Mutating a nanobody against an XRE family transcriptional regulator

The target was an XRE family transcriptional regulator, possibly a single domain of the full protein. Its site was a patch of helices and adjoining loops, and the binder was a nanobody of 122 residues.

Target sequence: MDKDLAHRNILSRFYQALDDLIAKKIIRGVNTYCRLYGIDRRNLTKQREDLSRSIFDVSWLVPLVSVYNISATWLLTGTGEMYT

Starting nanobody: QVQLVESGGGSVQPGESLRLSCQASGRPVSSFPVAWYRQAPGKQRELVARIGLLGGTSYGDSAWGRFTISRDNTRNTVYLQMTSLNVEDTAVYYCNGLVPSRDDLSELTDYWGRGTQVTVSS

The two are predicted to dock like this:
């Protein structure tokens, strides 16, 4: 698999899942996610603006899976449903 | 209800170290994210350091490389270890907790301590 494509696709799904949690009112916004899990909001925003950037921290994915029932398989591969 | 009490502030010389403590009561400190903010006279309050529910940490530009946030669950306390202090670090340092409601864990309330003064002067 093209490493650059896999990187961008995983990040795209990360932001899609985050947006869905906000749309469902499960979290109030991006700043709330960053405050809850100790994430630098500026880096999260910069990475979203250019998915090819390498400022992503893999730990940003962990709360989606461990707290919000987002499927790890879906996040990493795009297969299956977003939620478990 | 949560209460946050900062301590450990004081006057130090440039280059010295200081450890601030934020002792929580009412809820386990492991059950909500904690952050340190600071406000110098005439300036806006700024983030210094944050520790999240799963242990993730992030730091403001002012703290980069010099400060470390940590959590001690047995003492119900969050620390800010500050090293290589300079006069620009002079400020009141505030502890913040973002605490979920007992009735609705998606409802989050900010709690603030009263602050502790740090003064760095030559």

Every structure and binding outcome here was computed, and none came from a measurement. Residues are numbered sequentially along each chain, not by an antibody scheme.

The starting interface centred on target Arg35. It formed a salt bridge with binder Asp110 and a hydrogen bond with binder Asn96, and lay against binder Pro33, Arg50 and Leu98. In the nanobody's second binding loop, CDR2, Leu53 made a backbone hydrogen bond with target Leu36, and both Leu53 and Leu54 rested on target Tyr37. Asp61, in the nanobody's framework, formed a salt bridge with target Arg42.

Trial 1 changed binder Thr57 to Arg in CDR2 and Leu108 to Pro in CDR3. Thr57 had only grazed target Gly38, and Leu108 had lightly touched target Thr32 and Leu36. The pair was flagged for a large predicted loss of affinity. The variant could not be placed reliably on the target, and the starting design was kept. Proline may have distorted CDR3, but this trial could not separate the two mutations.

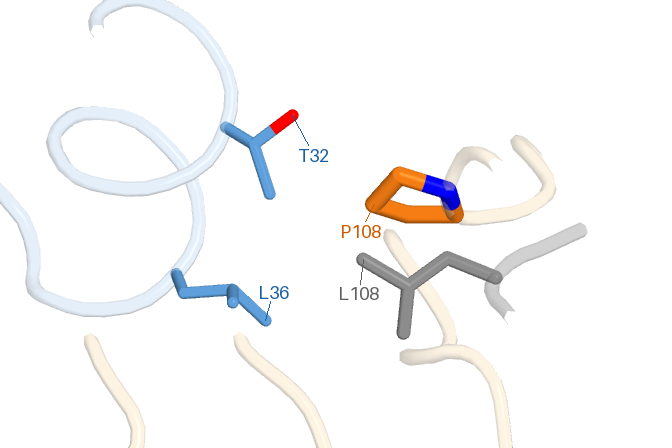
Leu108 to Pro near target Thr32 and Leu36, with the old side chain in gray, the new one in orange and target residues in blue. The close-ups each come from a single predicted structure, whose polar contacts are dashed; the text follows the consensus of the predictions, so the two can differ.

Trial 2 changed Leu98 to Val in CDR3, where the leucine had lain against target Arg35. Predicted binding went up, and this became the best design so far. Val98 kept that contact, while binder Leu53 and Pro100 gained packing against target Leu36, and binder Ser58 gained a hydrogen bond to the backbone of target Gly38. Target Arg35 lost its hydrogen bond with binder Asn96, but also its close approach to the like-charged binder Arg50. The smaller side chain may have let the interface settle with less repulsion.

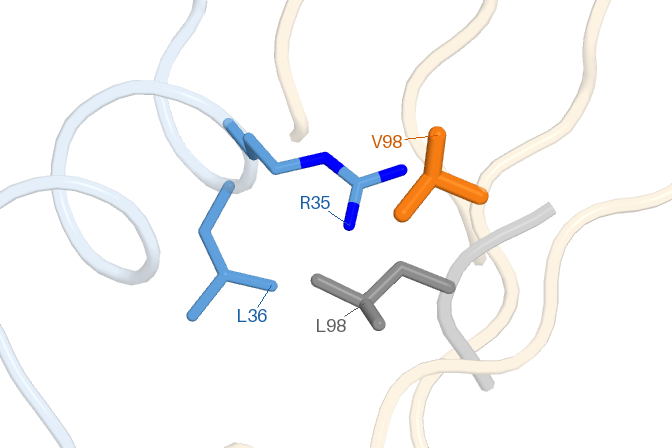
Leu98 to Val beside target Arg35 and Leu36.

Trial 3, built on the Val98 design, changed Ser58 to Asn. The serine had hydrogen bonded to the backbone of target Gly38 and touched target Asp40. Checked against the best design so far, modelled affinity was down, and the mutation was dropped. Asn58 lay against target Ile39 and Asp40 without that hydrogen bond, and binder Ser106 lost its bond to the backbone of target Arg28. The longer amide probably could not reproduce the geometry of the serine hydroxyl.

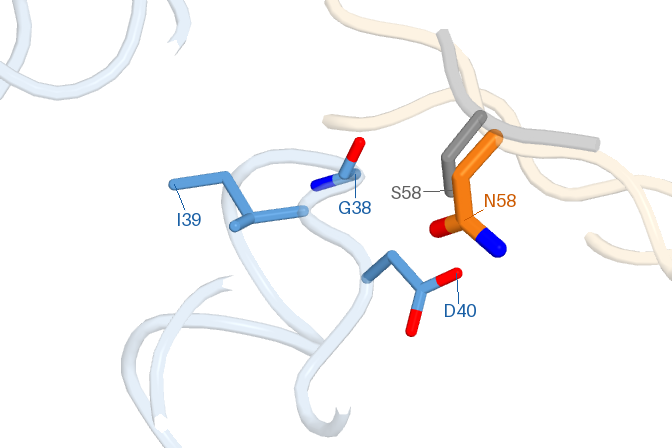
Ser58 to Asn beside target Gly38, Ile39 and Asp40.

Trial 4 changed Ser106 to Asp in CDR3. The serine had contacted target Ile27 and Arg28 and hydrogen bonded to the latter's backbone. The prediction suggested poorer binding, so serine stayed. Asp106 kept those contacts, but binder Leu53 and Pro100 lost their packing against target Leu36. An acid near an arginine might seem attractive, yet no salt bridge appeared, and burying part of an unpaired charge may have carried a cost.

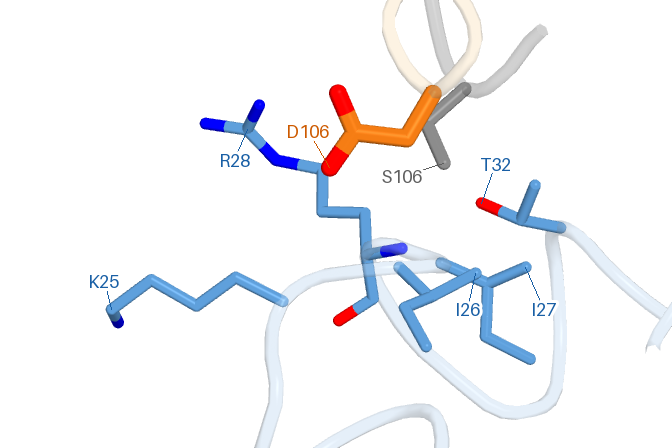
Ser106 to Asp with target Lys25, Ile27 and Arg28.

Trial 5 changed Leu54 to Gly. The leucine had covered a hydrophobic patch formed by target Tyr37, Val62 and Pro63. This mutation drew a flag for a large drop in computed affinity and was discarded. No trustworthy bound arrangement emerged. Removing the side chain probably left the patch uncovered, and glycine may also have loosened CDR2.

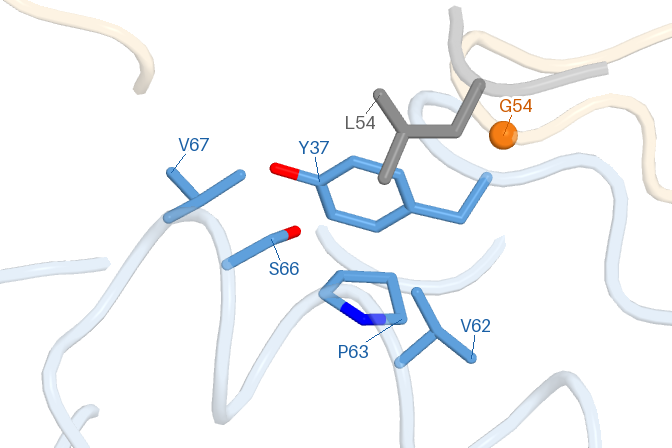
Leu54 to Gly facing target Tyr37, Val62 and Pro63.

Trial 6 changed Leu54 to Tyr and Leu105 to Met. Leu54 had occupied that same patch, while Leu105 had brushed target Thr32, Leu36 and Tyr68. Predicted binding went down, and neither mutation was kept. Tyr54 still met target Tyr37 but exchanged target Val62 and Pro63 for Ser66 and Val67. Met105 only skimmed target Leu36, and binder Leu53 lost its packing there. The ring may have fitted the patch less well than leucine, although the methionine could also have contributed.

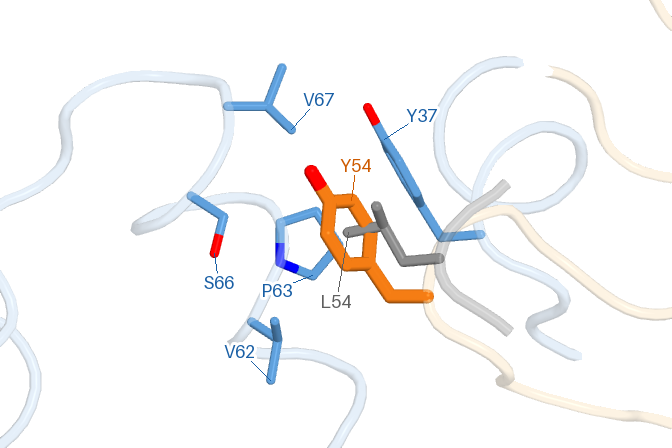
Leu54 to Tyr among target Tyr37, Val62, Pro63, Ser66 and Val67.

Trial 7 paired Leu54 to Tyr with Pro100 to Leu. Leu54 had contacted target Tyr37, Val62 and Pro63, and Pro100 had rested on target Leu36. The comparison put modelled affinity far down, and the pair was dropped. The complex was too uncertain to read contacts from. Since tyrosine had cost less alongside Met105, losing the proline may have added to the damage by making CDR3 more flexible.

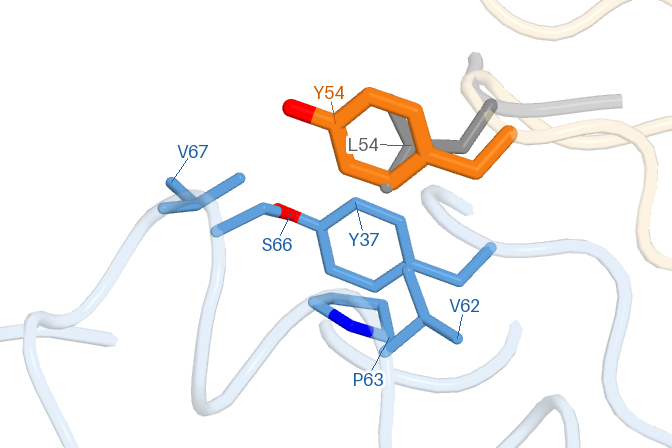
Leu54 to Tyr near target Tyr37, Val62 and Pro63.

Trial 8 changed Glu107 to Pro, at a CDR3 position that had made only faint contact with target Arg28. The calculation suggested much poorer binding, so glutamate remained. The variant had no dependable placement, which the loss of so slight a contact hardly explained. Proline restricts the backbone and lacks an amide hydrogen, so a change in loop shape was a plausible cause.

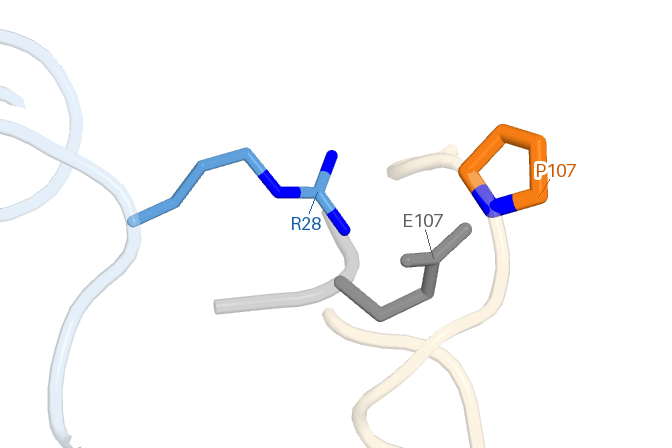
Glu107 to Pro near target Arg28, with the variant laid onto the earlier design's pose.

Trial 9 changed Leu108 to Pro on its own. In the best design so far, this leucine lay against target Arg35. The mutation was flagged for a large predicted affinity loss and was not retained. Again the binding geometry was unresolved. Proline alone was enough to do the damage here, probably by removing packing and constraining the loop, which also made it a likely contributor in trial 1.

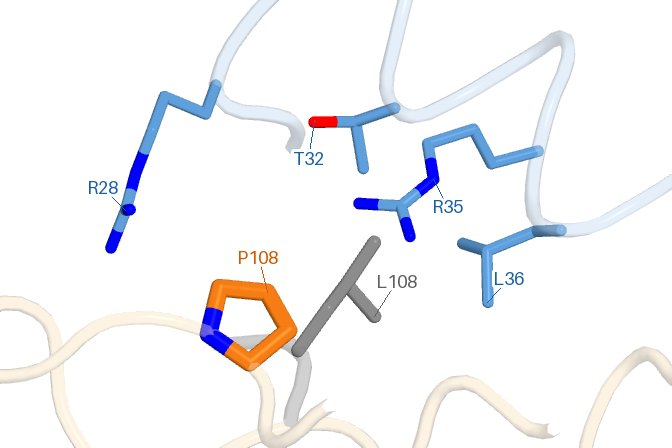
Leu108 to Pro, overlaid on the earlier design's pose, with target Arg28, Thr32, Arg35 and Leu36.

Trial 10 combined Val98 to Leu with Ser106 to Asp. Val98 had touched target Arg35, and Ser106 had met target Ile27 and Arg28, bonding to the latter's backbone. Expected binding fell steeply, and both mutations were discarded. No convincing complex was found. Asp106 alone had caused a smaller loss in trial 4, so the further decline pointed to the restored leucine, perhaps through crowding near target Arg35.

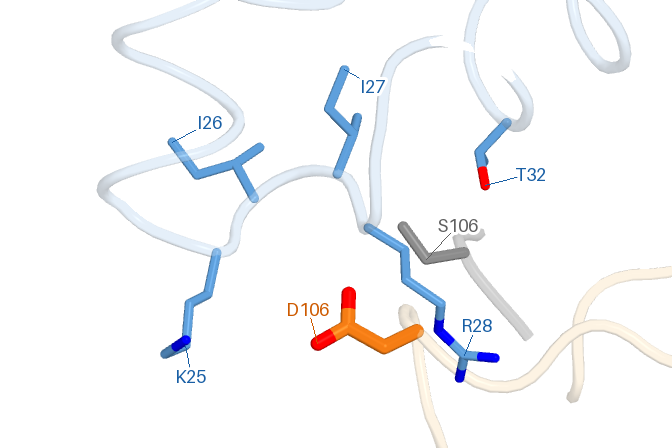
Ser106 to Asp beside target Lys25, Ile26, Ile27, Arg28 and Thr32.

Trial 11 changed Ser58 to Thr and Tyr59 to Leu. Ser58 had bonded to the backbone of target Gly38 and contacted target Asp40, which Tyr59 had only grazed. On comparison, computed affinity was sharply down, and the Val98 design stood. The variant's position on the target was uncertain. Threonine keeps a hydroxyl, but its extra methyl may have crowded the target loop, or the tyrosine may have been supporting CDR2.

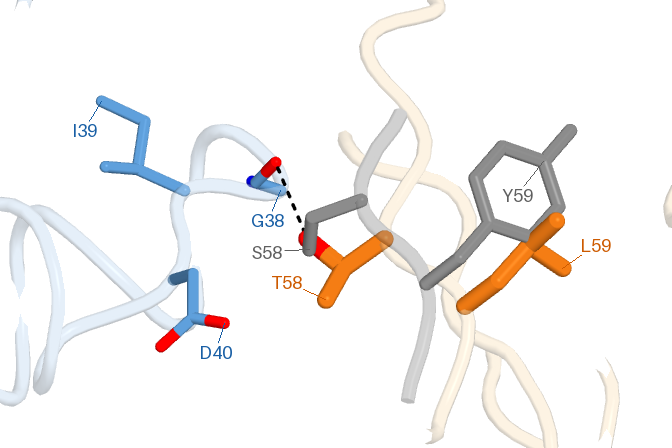
Ser58 to Thr and Tyr59 to Leu beside target Gly38, Ile39 and Asp40.

Trial 12 changed Arg50 to Leu and Val98 to Gly. Arg50 had rested against target Gly38, and Val98 against target Arg35. The prediction suggested better binding, and this became the best design so far. Leu50 contacted both target residues, Gly98 scarcely reached target Arg35, and binder Asn96 regained its hydrogen bond to that arginine. In exchange, binder Ser58 and Ser106 lost their bonds to the target backbone, and binder Pro100 lost its packing with target Leu36. Removing a positive charge and making room probably suited target Arg35, although neither mutation was tested alone.

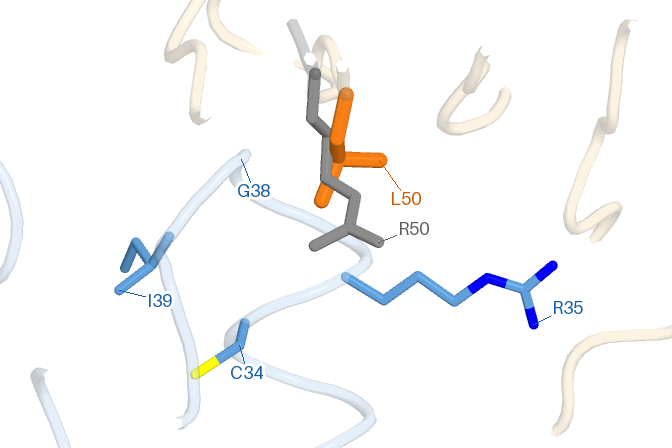
Arg50 to Leu with target Cys34, Arg35, Gly38 and Ile39.

Trial 13, now carrying Leu50 and Gly98, changed Leu54 to Lys. The leucine had sat against target Tyr37 and Pro63. The result was flagged as a large loss of predicted affinity, so leucine stayed. The model gave no reliable contacts. A charged side chain probably suited this hydrophobic patch poorly, and together with the glycine and tyrosine variants it suggested a preference for a medium-sized nonpolar residue.

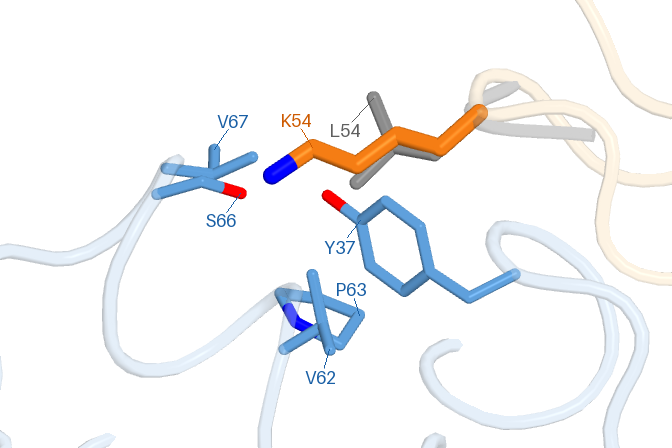
Leu54 to Lys, placed on the earlier design's pose, near target Tyr37, Val62 and Pro63.

Trial 14 changed Pro33 to Met in CDR1 and Asp110 to Glu in CDR3. Pro33 had contacted target Arg35 and Leu36, and Asp110 had formed the salt bridge with that arginine. Modelled binding went far down, and the pair was dropped. The bound arrangement could not be trusted. Glutamate preserves the charge, but both replacements are longer, and either might have upset the fit around target Arg35.

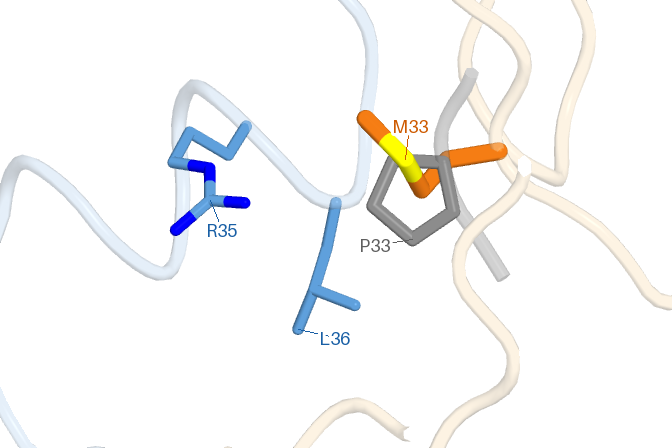
Pro33 to Met beside target Arg35 and Leu36.

Trial 15 changed Gly52 to His and Asn96 to Tyr. Gly52 had lightly touched the target from Arg35 through Gly38, and Asn96 had hydrogen bonded to target Arg35. The check showed predicted affinity down by a wide margin, and neither mutation was kept. No clear placement emerged. Both mutations put rings where there was probably little room, and either could have pushed the partners apart.

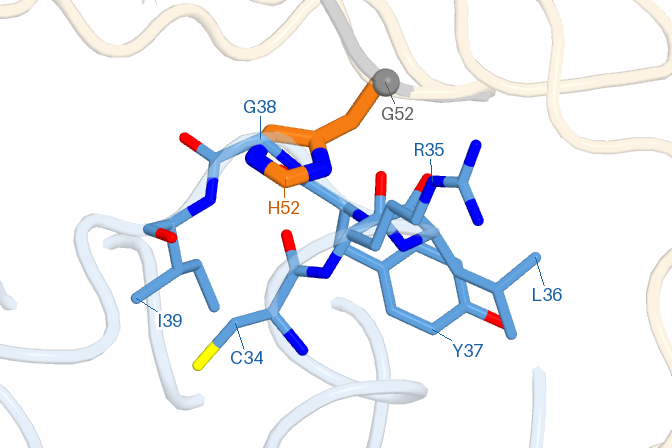
Gly52 to His, superimposed on the earlier design's pose, along target Cys34 through Ile39.

Trial 16 changed Thr57 to Asn and Ser106 to Tyr. Thr57 had grazed target Gly38, and Ser106 had lain against target Ile27 and Arg28. The calculation suggested much better binding, and both mutations were kept. Tyr106 contacted target Lys25 as well as Ile27 and Arg28, and its backbone hydrogen bonded to that of target Arg28. Binder Ser58 recovered its bond to target Gly38, and binder Leu105 settled against target Leu36. Asn57 still only brushed target Gly38. The ring may have helped by covering the isoleucine and the nonpolar stems of the basic side chains, but its effect was not separated from that of Asn57.

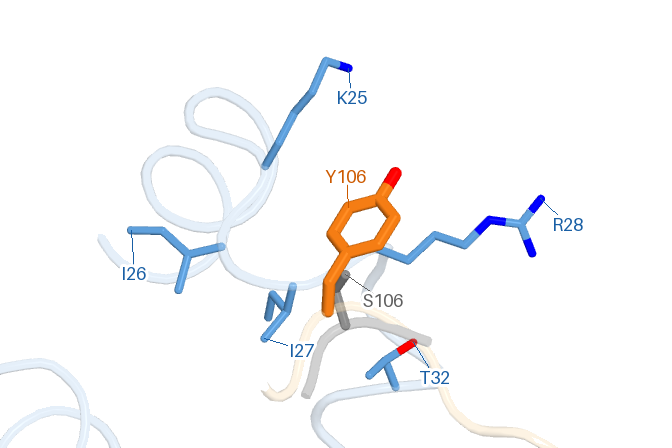
Ser106 to Tyr with target Lys25, Ile27 and Arg28.

The design from trial 16 was the best overall, with a confidently modelled interface and far better predicted binding than the start. It carried Arg50 to Leu, Thr57 to Asn, Leu98 to Gly and Ser106 to Tyr.

Final nanobody: QVQLVESGGGSVQPGESLRLSCQASGRPVSSFPVAWYRQAPGKQRELVALIGLLGGNSYGDSAWGRFTISRDNTRNTVYLQMTSLNVEDTAVYYCNGGVPSRDDLYELTDYWGRGTQVTVSS

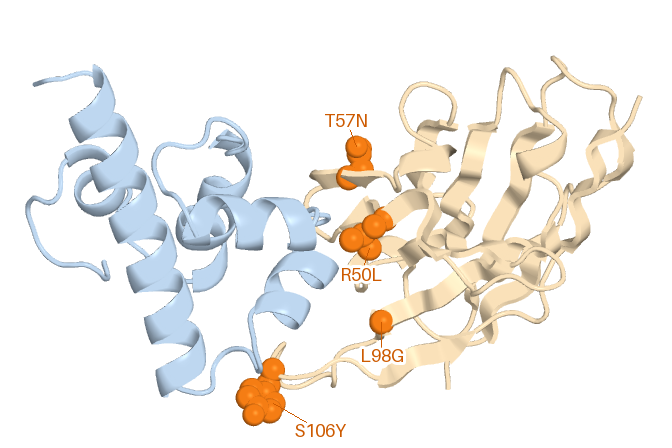
The whole final complex, with the target in pale blue, the binder in pale orange and the side chains that differ from the start as orange spheres.

The predictions favored a binder that surrounded target Arg35 without crowding it. Binder Asp110 supplied a negative charge, Asn96 a hydrogen bond, and Pro33, Leu50 and Leu108 nonpolar walls, with a small residue at position 98. In CDR2, they favored leucine at 54 against target Tyr37 and Pro63, and serine at 58 to reach the backbone of target Gly38. The backbone bond from binder Leu53 to target Leu36 and the salt bridge from binder Asp61 to target Arg42 appeared in both the starting and final designs, though neither position was varied. In CDR3, the favored design laid an aromatic residue at 106 across target Lys25, Ile27 and Arg28, with binder Glu107 forming a salt bridge to that arginine.

The predictions disfavored proline at binder positions 107 and 108, glycine or lysine at 54, asparagine at 58 and aspartate at 106. Less certainly, since much of the evidence came from paired mutations, they also argued against extra bulk or positive charge around target Arg35.